The target was a bacterial HIT domain-containing protein.

Target sequence: MKTEDFYCEEVLSGKTAVKKVMETENVLAYHHTNPYYPVHIVAIPKKHIPSLLSLEEEDDALLLELFSVIKTVAAQVKAEHGACRVLTNLGTYQDSKHLHWHIAFGKPLK

Starting nanobody, numbered sequentially along its chain: QWQLVESGGGLVQAGGSLRLSCTASGFTFSEYAMGWYRQTAGNEREWVAFIANFGFTSYADSVKGRFTISRDNAKNTVYLQMNSLKPEDTAVYYCATLLLGSPNSDSWGQGTPVTVSS

The predicted pose of the binder on its target:
């Protein structure tokens, strides 16, 4: 069965160029390639992790790094715009089977 | 209006050290992450280092182990300590917040030039 992982196959491989916001050893944050909020940033682990529910004990250090990036980006979105939503989707709400977090502000564009 | 003023650049021999400073005004510095970027003639600016408002840091692979970013919130200042400098580190260095696509967050100072000679 093929893995539906846009982030590994396109973004992390470099096939799709993205405008980076922040990068660490194991995490990338960038402007969403097809945004549906006026401010729309995506944060992903570089390791393939299918979803929030797929995190294992061995991923604890990665999870702390991921939340450090999310916190840093969300803090600036909130400081500049007054509010910020932070979310990750599960199940049929996921567009891709790679854990990704939306950090966003504003009324949906679509 | 946000202002960012870089200083501390200059001419140094390969293997040498420099310490860059960036003083910020017009926003609540302690709430913002700060980064350093550099640019050579004819090229786009590249990210060098980053420090979160709570102290978490990250570095571009090309500078890991040689450069250290730090901040002093009381002085609204971010620093870049550059050690073991190489000729390829020659560039104009700029500080910025995260680039979120706003006129304020994407504004740049004059930069501070660094030249590393052989």
């Amino acid at each position: 069965m093929k893995t539906e992982d846009f982030y590994c196959e396109e973004v992390l491989s470099g096939k799709t160029a993205v405008k980076k916001v922040m990068e660490t050893e194991n995490v990338l944050a960038y402007h969403h390639t097809n945004p549906y909020y006026p401010v729309h940033i995506v944060a992903i682990p570089k390791k393939h992790i299918p979803s929030l529910l797929s995190l294992e004990e061995e991923d604890d250090a990665l999870l702390l790094e991921l939340f450090s990036v999310i916190k840093t980006v969300a803090a600036q979105v909130k400081a500049e715009h007054g509010a910020c939503r932070v979310l990750t989707n599960l199940g049929t709400y996921q567009d891709s089977k790679h854990l990704h977090w939306h950090i966003a502000f504003g009324k949906p564009l679509k | 209006q946000w202002q960012l003023v870089e200083s501390g650049g200059g001419l140094v021999q390969a293997g040498g050290s420099l310490r860059l400073s960036c003083t910020a005004s017009g926003f609540t510095f302690s709430e913002y992450a700060m980064g350093w970027y550099r640019q050579t003639a004819g090229n786009e600016r590249e990210w060098v280092a980053f420090i979160a408002n709570f102290g978490f840091t990250s570095y571009a692979d090309s500078v890991k182990g040689r450069f250290t970013i730090s901040r002093d919130n009381a002085k609204n200042t971010v620093y870049l300590q550059m050690n073991s400098l190489k000729p390829e580190d020659t560039a104009v260095y700029y500080c910025a917040t995260l680039l979120l696509g706003s006129p304020n967050s994407d504004s740049w100072g004059q930069g501070t030039p660094v030249t590393v000679s052989s």

Every structure and outcome here was computed, and none came from a measurement.

The first variant carried S58D, in the binder's CDR2 loop. Ser58 hydrogen-bonded to the backbone of the target's Glu23 and rested against Thr24. Due to this replacement, the predicted interaction was severely undermined, and the starting design remained the incumbent. The variant could not be placed reliably on the target. Aspartate normally cannot donate a hydrogen bond as serine does, and its charge may also have been unwelcome near the target's Glu23 and Glu25.

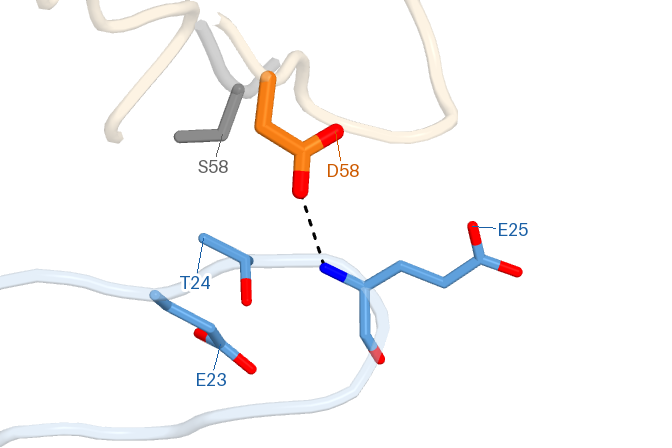
S58D beside target residues Glu23, Thr24 and Glu25, with the old side chain in gray, the new one in orange and the target's residues in blue. Each close-up shows one of several predicted models, with close polar atoms joined by dashes; the text follows the consensus of the predictions, so the two can differ.

Next came F54T with L98Y. In CDR2, Phe54 lay against the target's helical residues Ser68, Lys71 and Thr72. In CDR3, Leu98 nestled among the target's Val21, Thr72, Val73 and Gln76, with its backbone hydrogen-bonded to Gln76. The change seemed to hurt predicted binding badly, leaving no dependable view of the new contacts. Tyrosine may have been too bulky, or threonine too small to cover the helix.

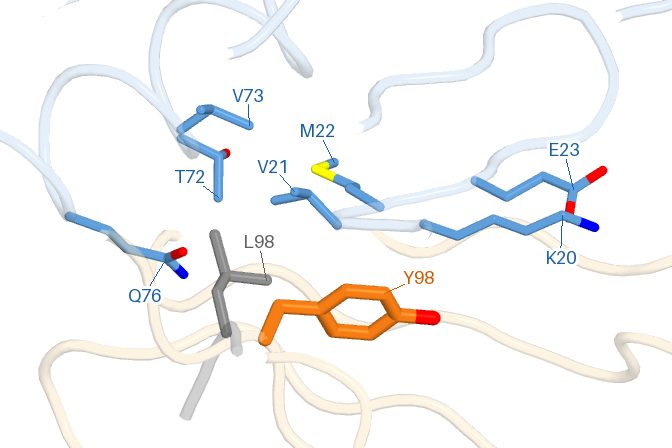
L98Y among target residues Val21, Thr72, Val73 and Gln76.

Another variant combined F56L with L98F, changing the same leucine along with a CDR2 ring that touched the target's Met22, Thr24 and Ser68. Its predicted affinity was far lower than the incumbent's, and no convincing complex emerged. Both replacements were hydrophobic, which suggested that shape mattered as well as greasiness at one or both positions.

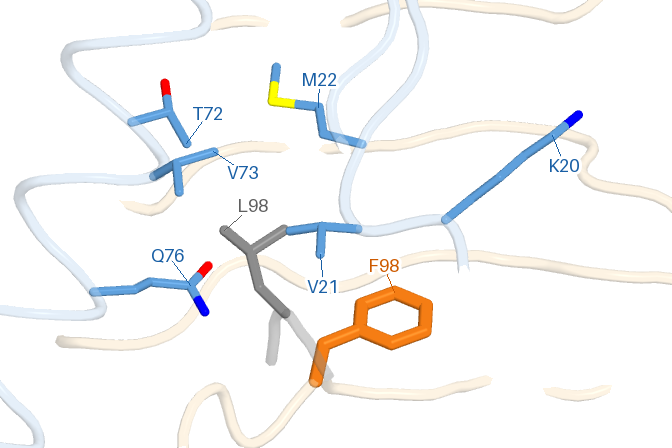
L98F with target residues Val21, Thr72, Val73 and Gln76.

L100K replaced a CDR3 leucine that leaned on the target's Gln76 and Val77. With lysine on the binder, modelled binding was sharply down against the incumbent. The new side chain's position was uncertain, but burying a charge beside a valine would probably cost favorable interactions with water and return little.

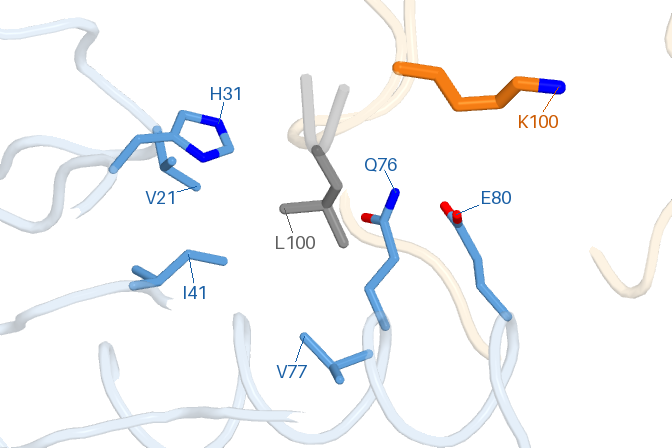
L100K overlaid on the incumbent's pose, near target residues Gln76, Val77 and Glu80.

F56H and T97N together altered the binder's ring over target Met22, Thr24 and Ser68 and a CDR3 threonine that hydrogen-bonded to target Gln76. The pair greatly weakened the computed interaction, and no trustworthy contacts could be read. The more polar histidine may have suited methionine poorly, or asparagine may have missed the hydrogen bond.

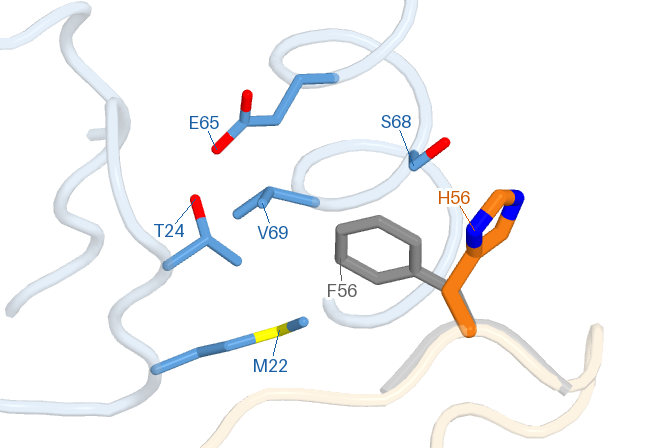
F56H overlaid on the incumbent's pose, near target residues Met22, Thr24 and Ser68.

The next variant paired E31M with L100N. Glu31, in CDR1, only grazed the target's Ala75 and Ala79, while Leu100 sat against its Gln76 and Val77. These changes appeared very damaging to predicted binding, and the binder found no clear placement. Losing leucine's nonpolar surface was a plausible cause, in line with L100K, though E31M could have contributed.

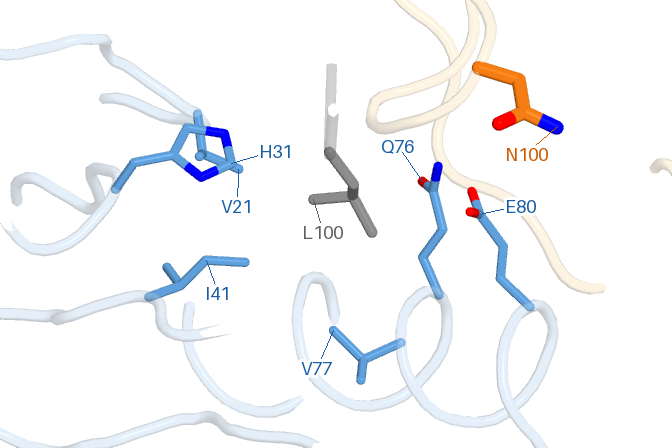
L100N overlaid on the incumbent's pose, with target residues Val21, Gln76 and Val77.

L98S changed only the binder leucine lodged among the target's Val21, Thr72, Val73 and Gln76. This variant's expected affinity fell far below the incumbent's, and its bound arrangement was unresolved. Serine could in principle have kept the backbone hydrogen bond, so the loss pointed to the leucine side chain and its hydrophobic fit against the valines.

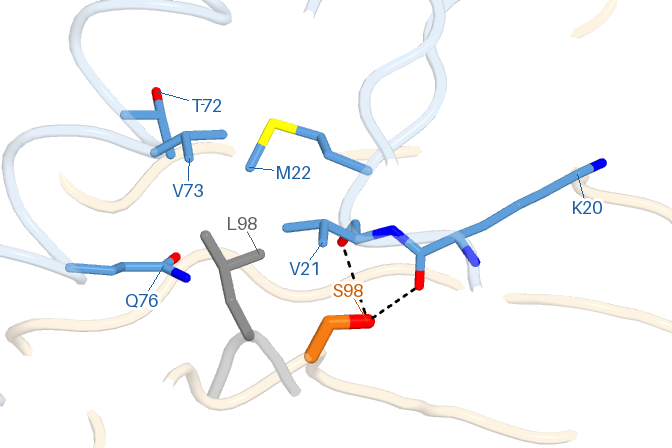
L98S among target residues Val21, Thr72, Val73 and Gln76.

Y32K exchanged a CDR1 tyrosine that lay across the target's Gln76, Ala79 and Glu80. With this replacement on the binder, predicted binding dropped steeply. Lysine might have seemed a natural partner for Glu80, but no reliable complex supported a salt bridge. The broad ring probably covered the helix in a way that a thin, flexible chain could not.

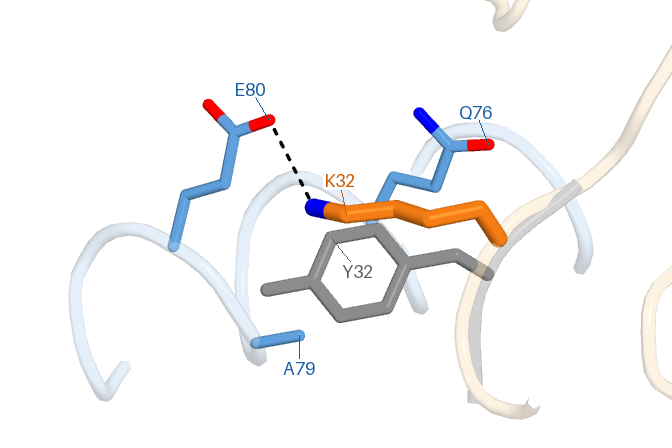
Y32K beside target residues Gln76, Ala79 and Glu80.

Y32N and F54S put small polar groups in place of the binder's rings at either end of that helical stretch, Tyr32 by target Glu80 and Phe54 by target Ser68. Owing to these replacements, the modelled interaction was badly undermined, with no credible docking. Lost aromatic packing was the likely reason, although the effect could not be divided between the sites.

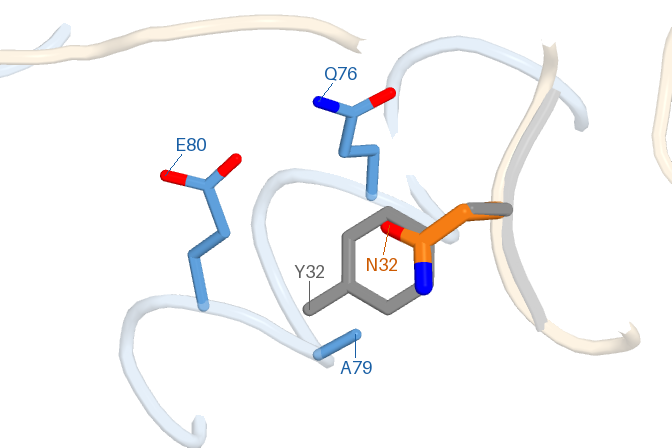
Y32N overlaid on the incumbent's pose, near target residues Gln76, Ala79 and Glu80.

F50M swapped a CDR2 ring that touched the target's Met22 and Thr72 for methionine. The change seemed to help predicted binding, and this variant became the incumbent. Met50 kept the contact with Met22 and gave up the one with Thr72, so the contacts alone did not explain the gain. A flexible, still hydrophobic chain may have settled more comfortably than the rigid ring.

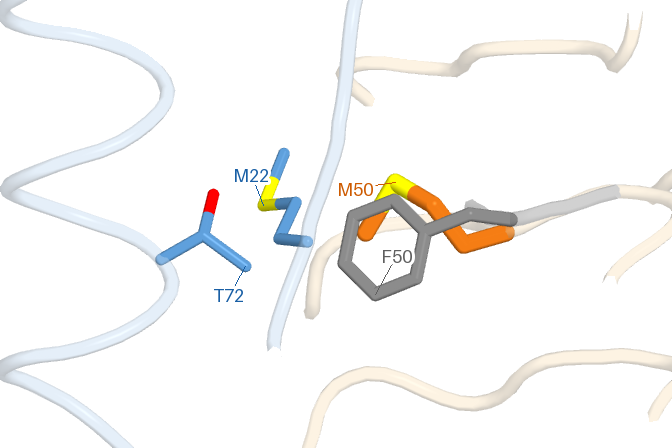
F50M beside target residues Met22 and Thr72.

On that background, M50W and L98H replaced the new methionine against target Met22 and the leucine beside target Val21 and Val73. The variant's computed affinity was much lower than the incumbent's, and its contacts could not be established. Tryptophan may have crowded a site where methionine sufficed, while histidine brought a polar ring to nonpolar neighbors. Either could have been responsible.

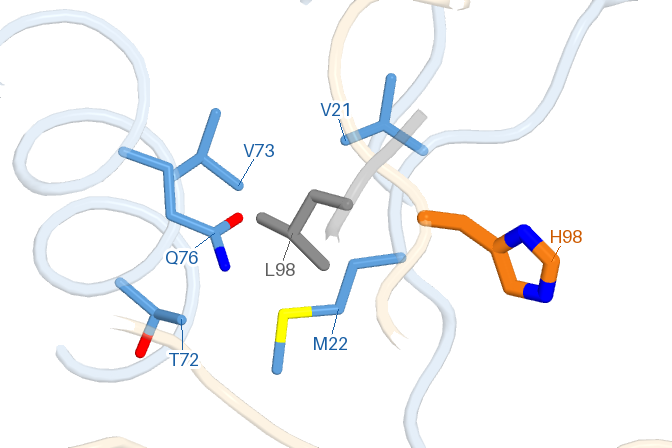
L98H with target residues Val21, Met22, Thr72, Val73 and Gln76.

L98A trimmed the binder side chain that reached the target's Val21, Thr72, Val73 and Gln76 to a methyl group. With alanine there, predicted binding was far down, and no well-defined complex formed. Since alanine is nonpolar and still fared poorly, as serine had, the site probably needed leucine's volume to fill it.

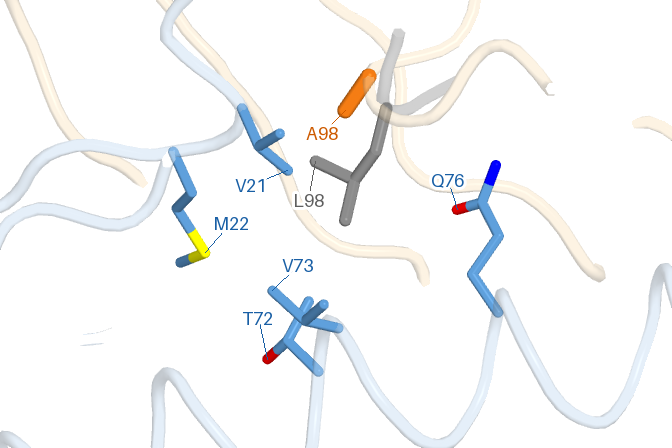
L98A among target residues Val21, Thr72, Val73 and Gln76.

A33Y came with F54T. Ala33, in CDR1, lightly brushed the target's Thr72 and Gln76, while Phe54 covered its Ser68, Lys71 and Thr72. Together the replacements severely eroded the predicted interaction and left the binder's position in doubt. There may have been no room for tyrosine, but F54T had also appeared in an earlier poor variant, and neither was tested alone.

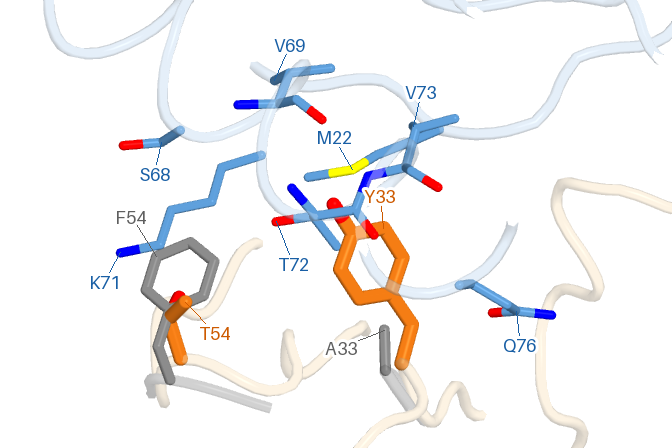
A33Y and F54T overlaid on the incumbent's pose, near target residues Ser68, Lys71, Thr72 and Gln76.

Y32K then returned alongside N53T. Tyr32 spanned the target's Gln76, Ala79 and Glu80, whereas Asn53 in CDR2 hardly reached its Ala75. The combination seemed to do serious harm to modelled binding, and it gave no reliable geometry. Y32K alone had been enough for a large loss, so this said little about threonine at position 53.

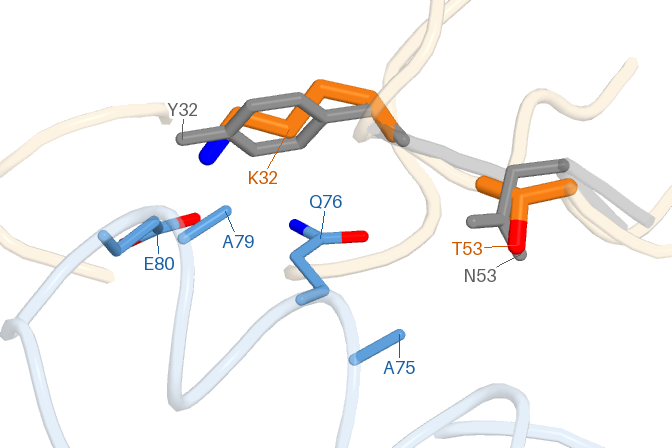
Y32K and N53T overlaid on the incumbent's pose, near target residues Ala75, Gln76, Ala79 and Glu80.

Y32L and L100N altered binder residues that shared the target's Gln76, with the tyrosine also touching Ala79 and Glu80 and the leucine touching Val77. Predicted affinity for this variant was far below the incumbent's, and its placement was unclear. Leucine may have been an inadequate substitute for the ring, but the polar Asn100 could equally have accounted for the result.

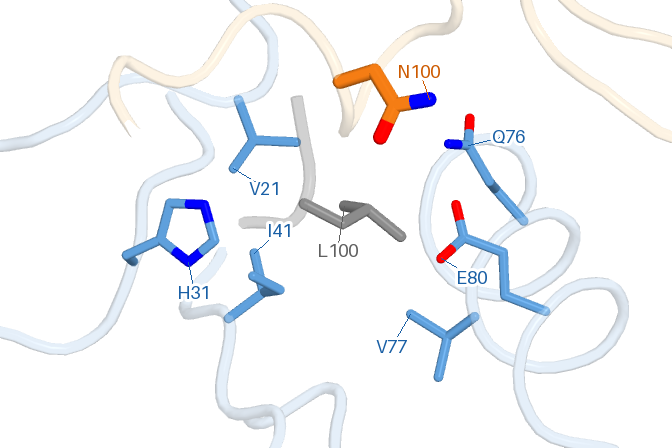
L100N overlaid on the incumbent's pose, beside target residues Gln76, Val77 and Glu80.

S58A with L100S changed the binder serine bonded to the backbone of target Glu23 and the leucine against target Gln76 and Val77. With both on the binder, computed binding fell heavily, and no new contacts could be assigned. Alanine lacked the hydroxyl and serine lacked the hydrophobic bulk, so both ends of the interface may have loosened.

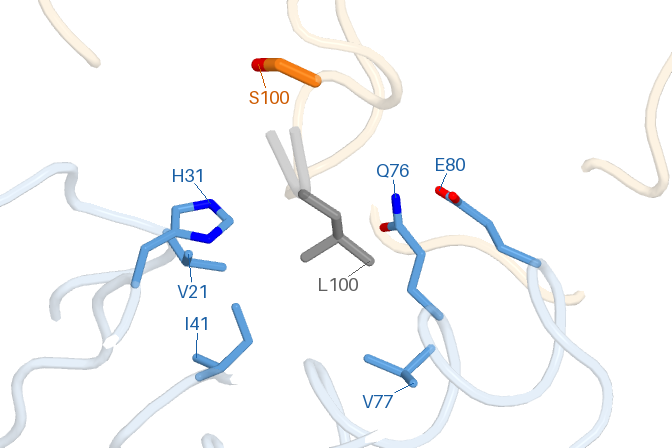
L100S overlaid on the incumbent's pose, near target residues Val21, Gln76 and Val77.

G101N added a side chain to a CDR3 glycine that just skimmed the target's His31. The replacement left the predicted interaction essentially undisturbed, and it was not carried forward. Asn101 packed against His31, and the binder's Leu100 gained a contact with target Val21. These additions brought no clear benefit, perhaps because losing glycine's backbone freedom offset them.

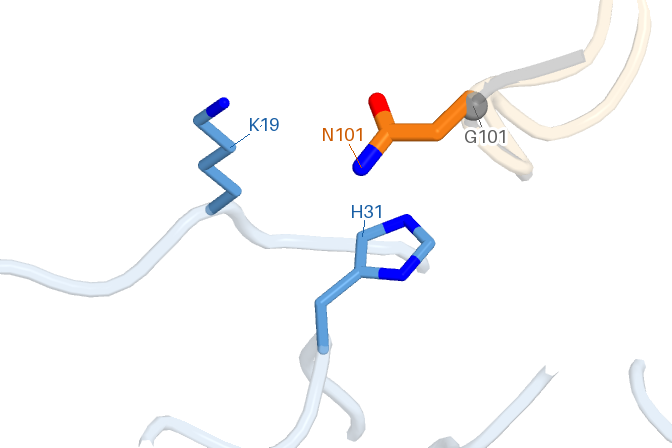
G101N beside target residues Lys19 and His31.

N53M was paired with L99R. The binder's Asn53 made only glancing contact with target Ala75, and Leu99 in CDR3 hydrogen-bonded through its backbone to target His31. The change seemed to improve predicted binding, and the variant became the incumbent. Met53 now rested on the target's Thr72 and Ala75, while Arg99 kept the backbone bond and showed no new contact. Added nonpolar packing by methionine was a reasonable explanation, but neither replacement was isolated, and arginine may have played a part.

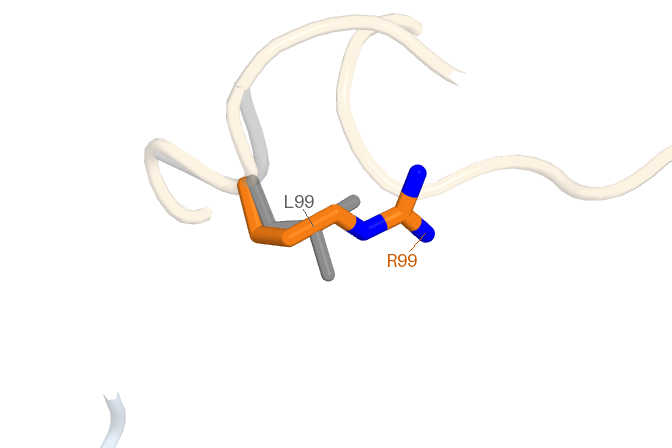
L99R on the binder, with no target residue close enough to be drawn.

That variant was the best overall, carrying F50M, N53M and L99R. It was predicted to bind better than the starting design, with moderate confidence in the modelled interface.

Final sequence: QWQLVESGGGLVQAGGSLRLSCTASGFTFSEYAMGWYRQTAGNEREWVAMIAMFGFTSYADSVKGRFTISRDNAKNTVYLQMNSLKPEDTAVYYCATLRLGSPNSDSWGQGTPVTVSS

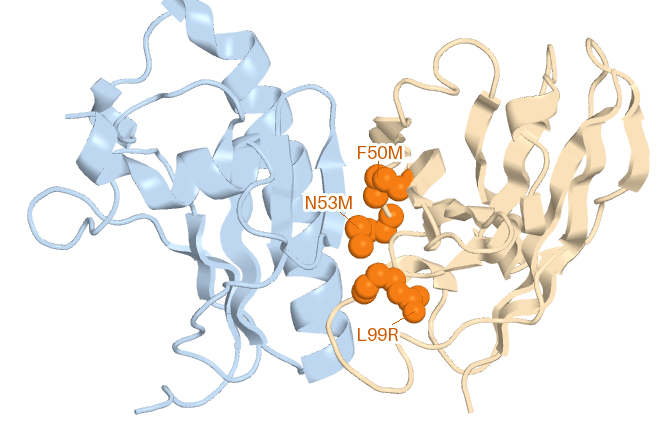
The whole final complex, with the target in pale blue, the binder in pale orange and the side chains changed by F50M, N53M and L99R as orange spheres.

The predictions favored a binder that covered the target's helix from Ser68 to Glu80 and the neighboring strand from Val21 to Thr24 with well-fitted, largely nonpolar side chains. Single replacements gave the clearest support for keeping the binder's Leu98 against target Val21 and Val73, Leu100 against Gln76 and Val77, Tyr32 across Gln76, Ala79 and Glu80, and the small, neutral Ser58 by the backbone of Glu23. The binder's Phe54 and Phe56 also looked worth keeping, though they were only ever changed in pairs.

Gains came from flexible methionine at binder position 50, facing target Met22, and from methionine at 53 together with arginine at 99, a position that bonded through its backbone. The predictions argued against shrinking Leu98, putting lysine at 32 or 100, or bringing a negative charge to 58. With less certainty, they also disfavored rings at 98 and small polar residues at 100.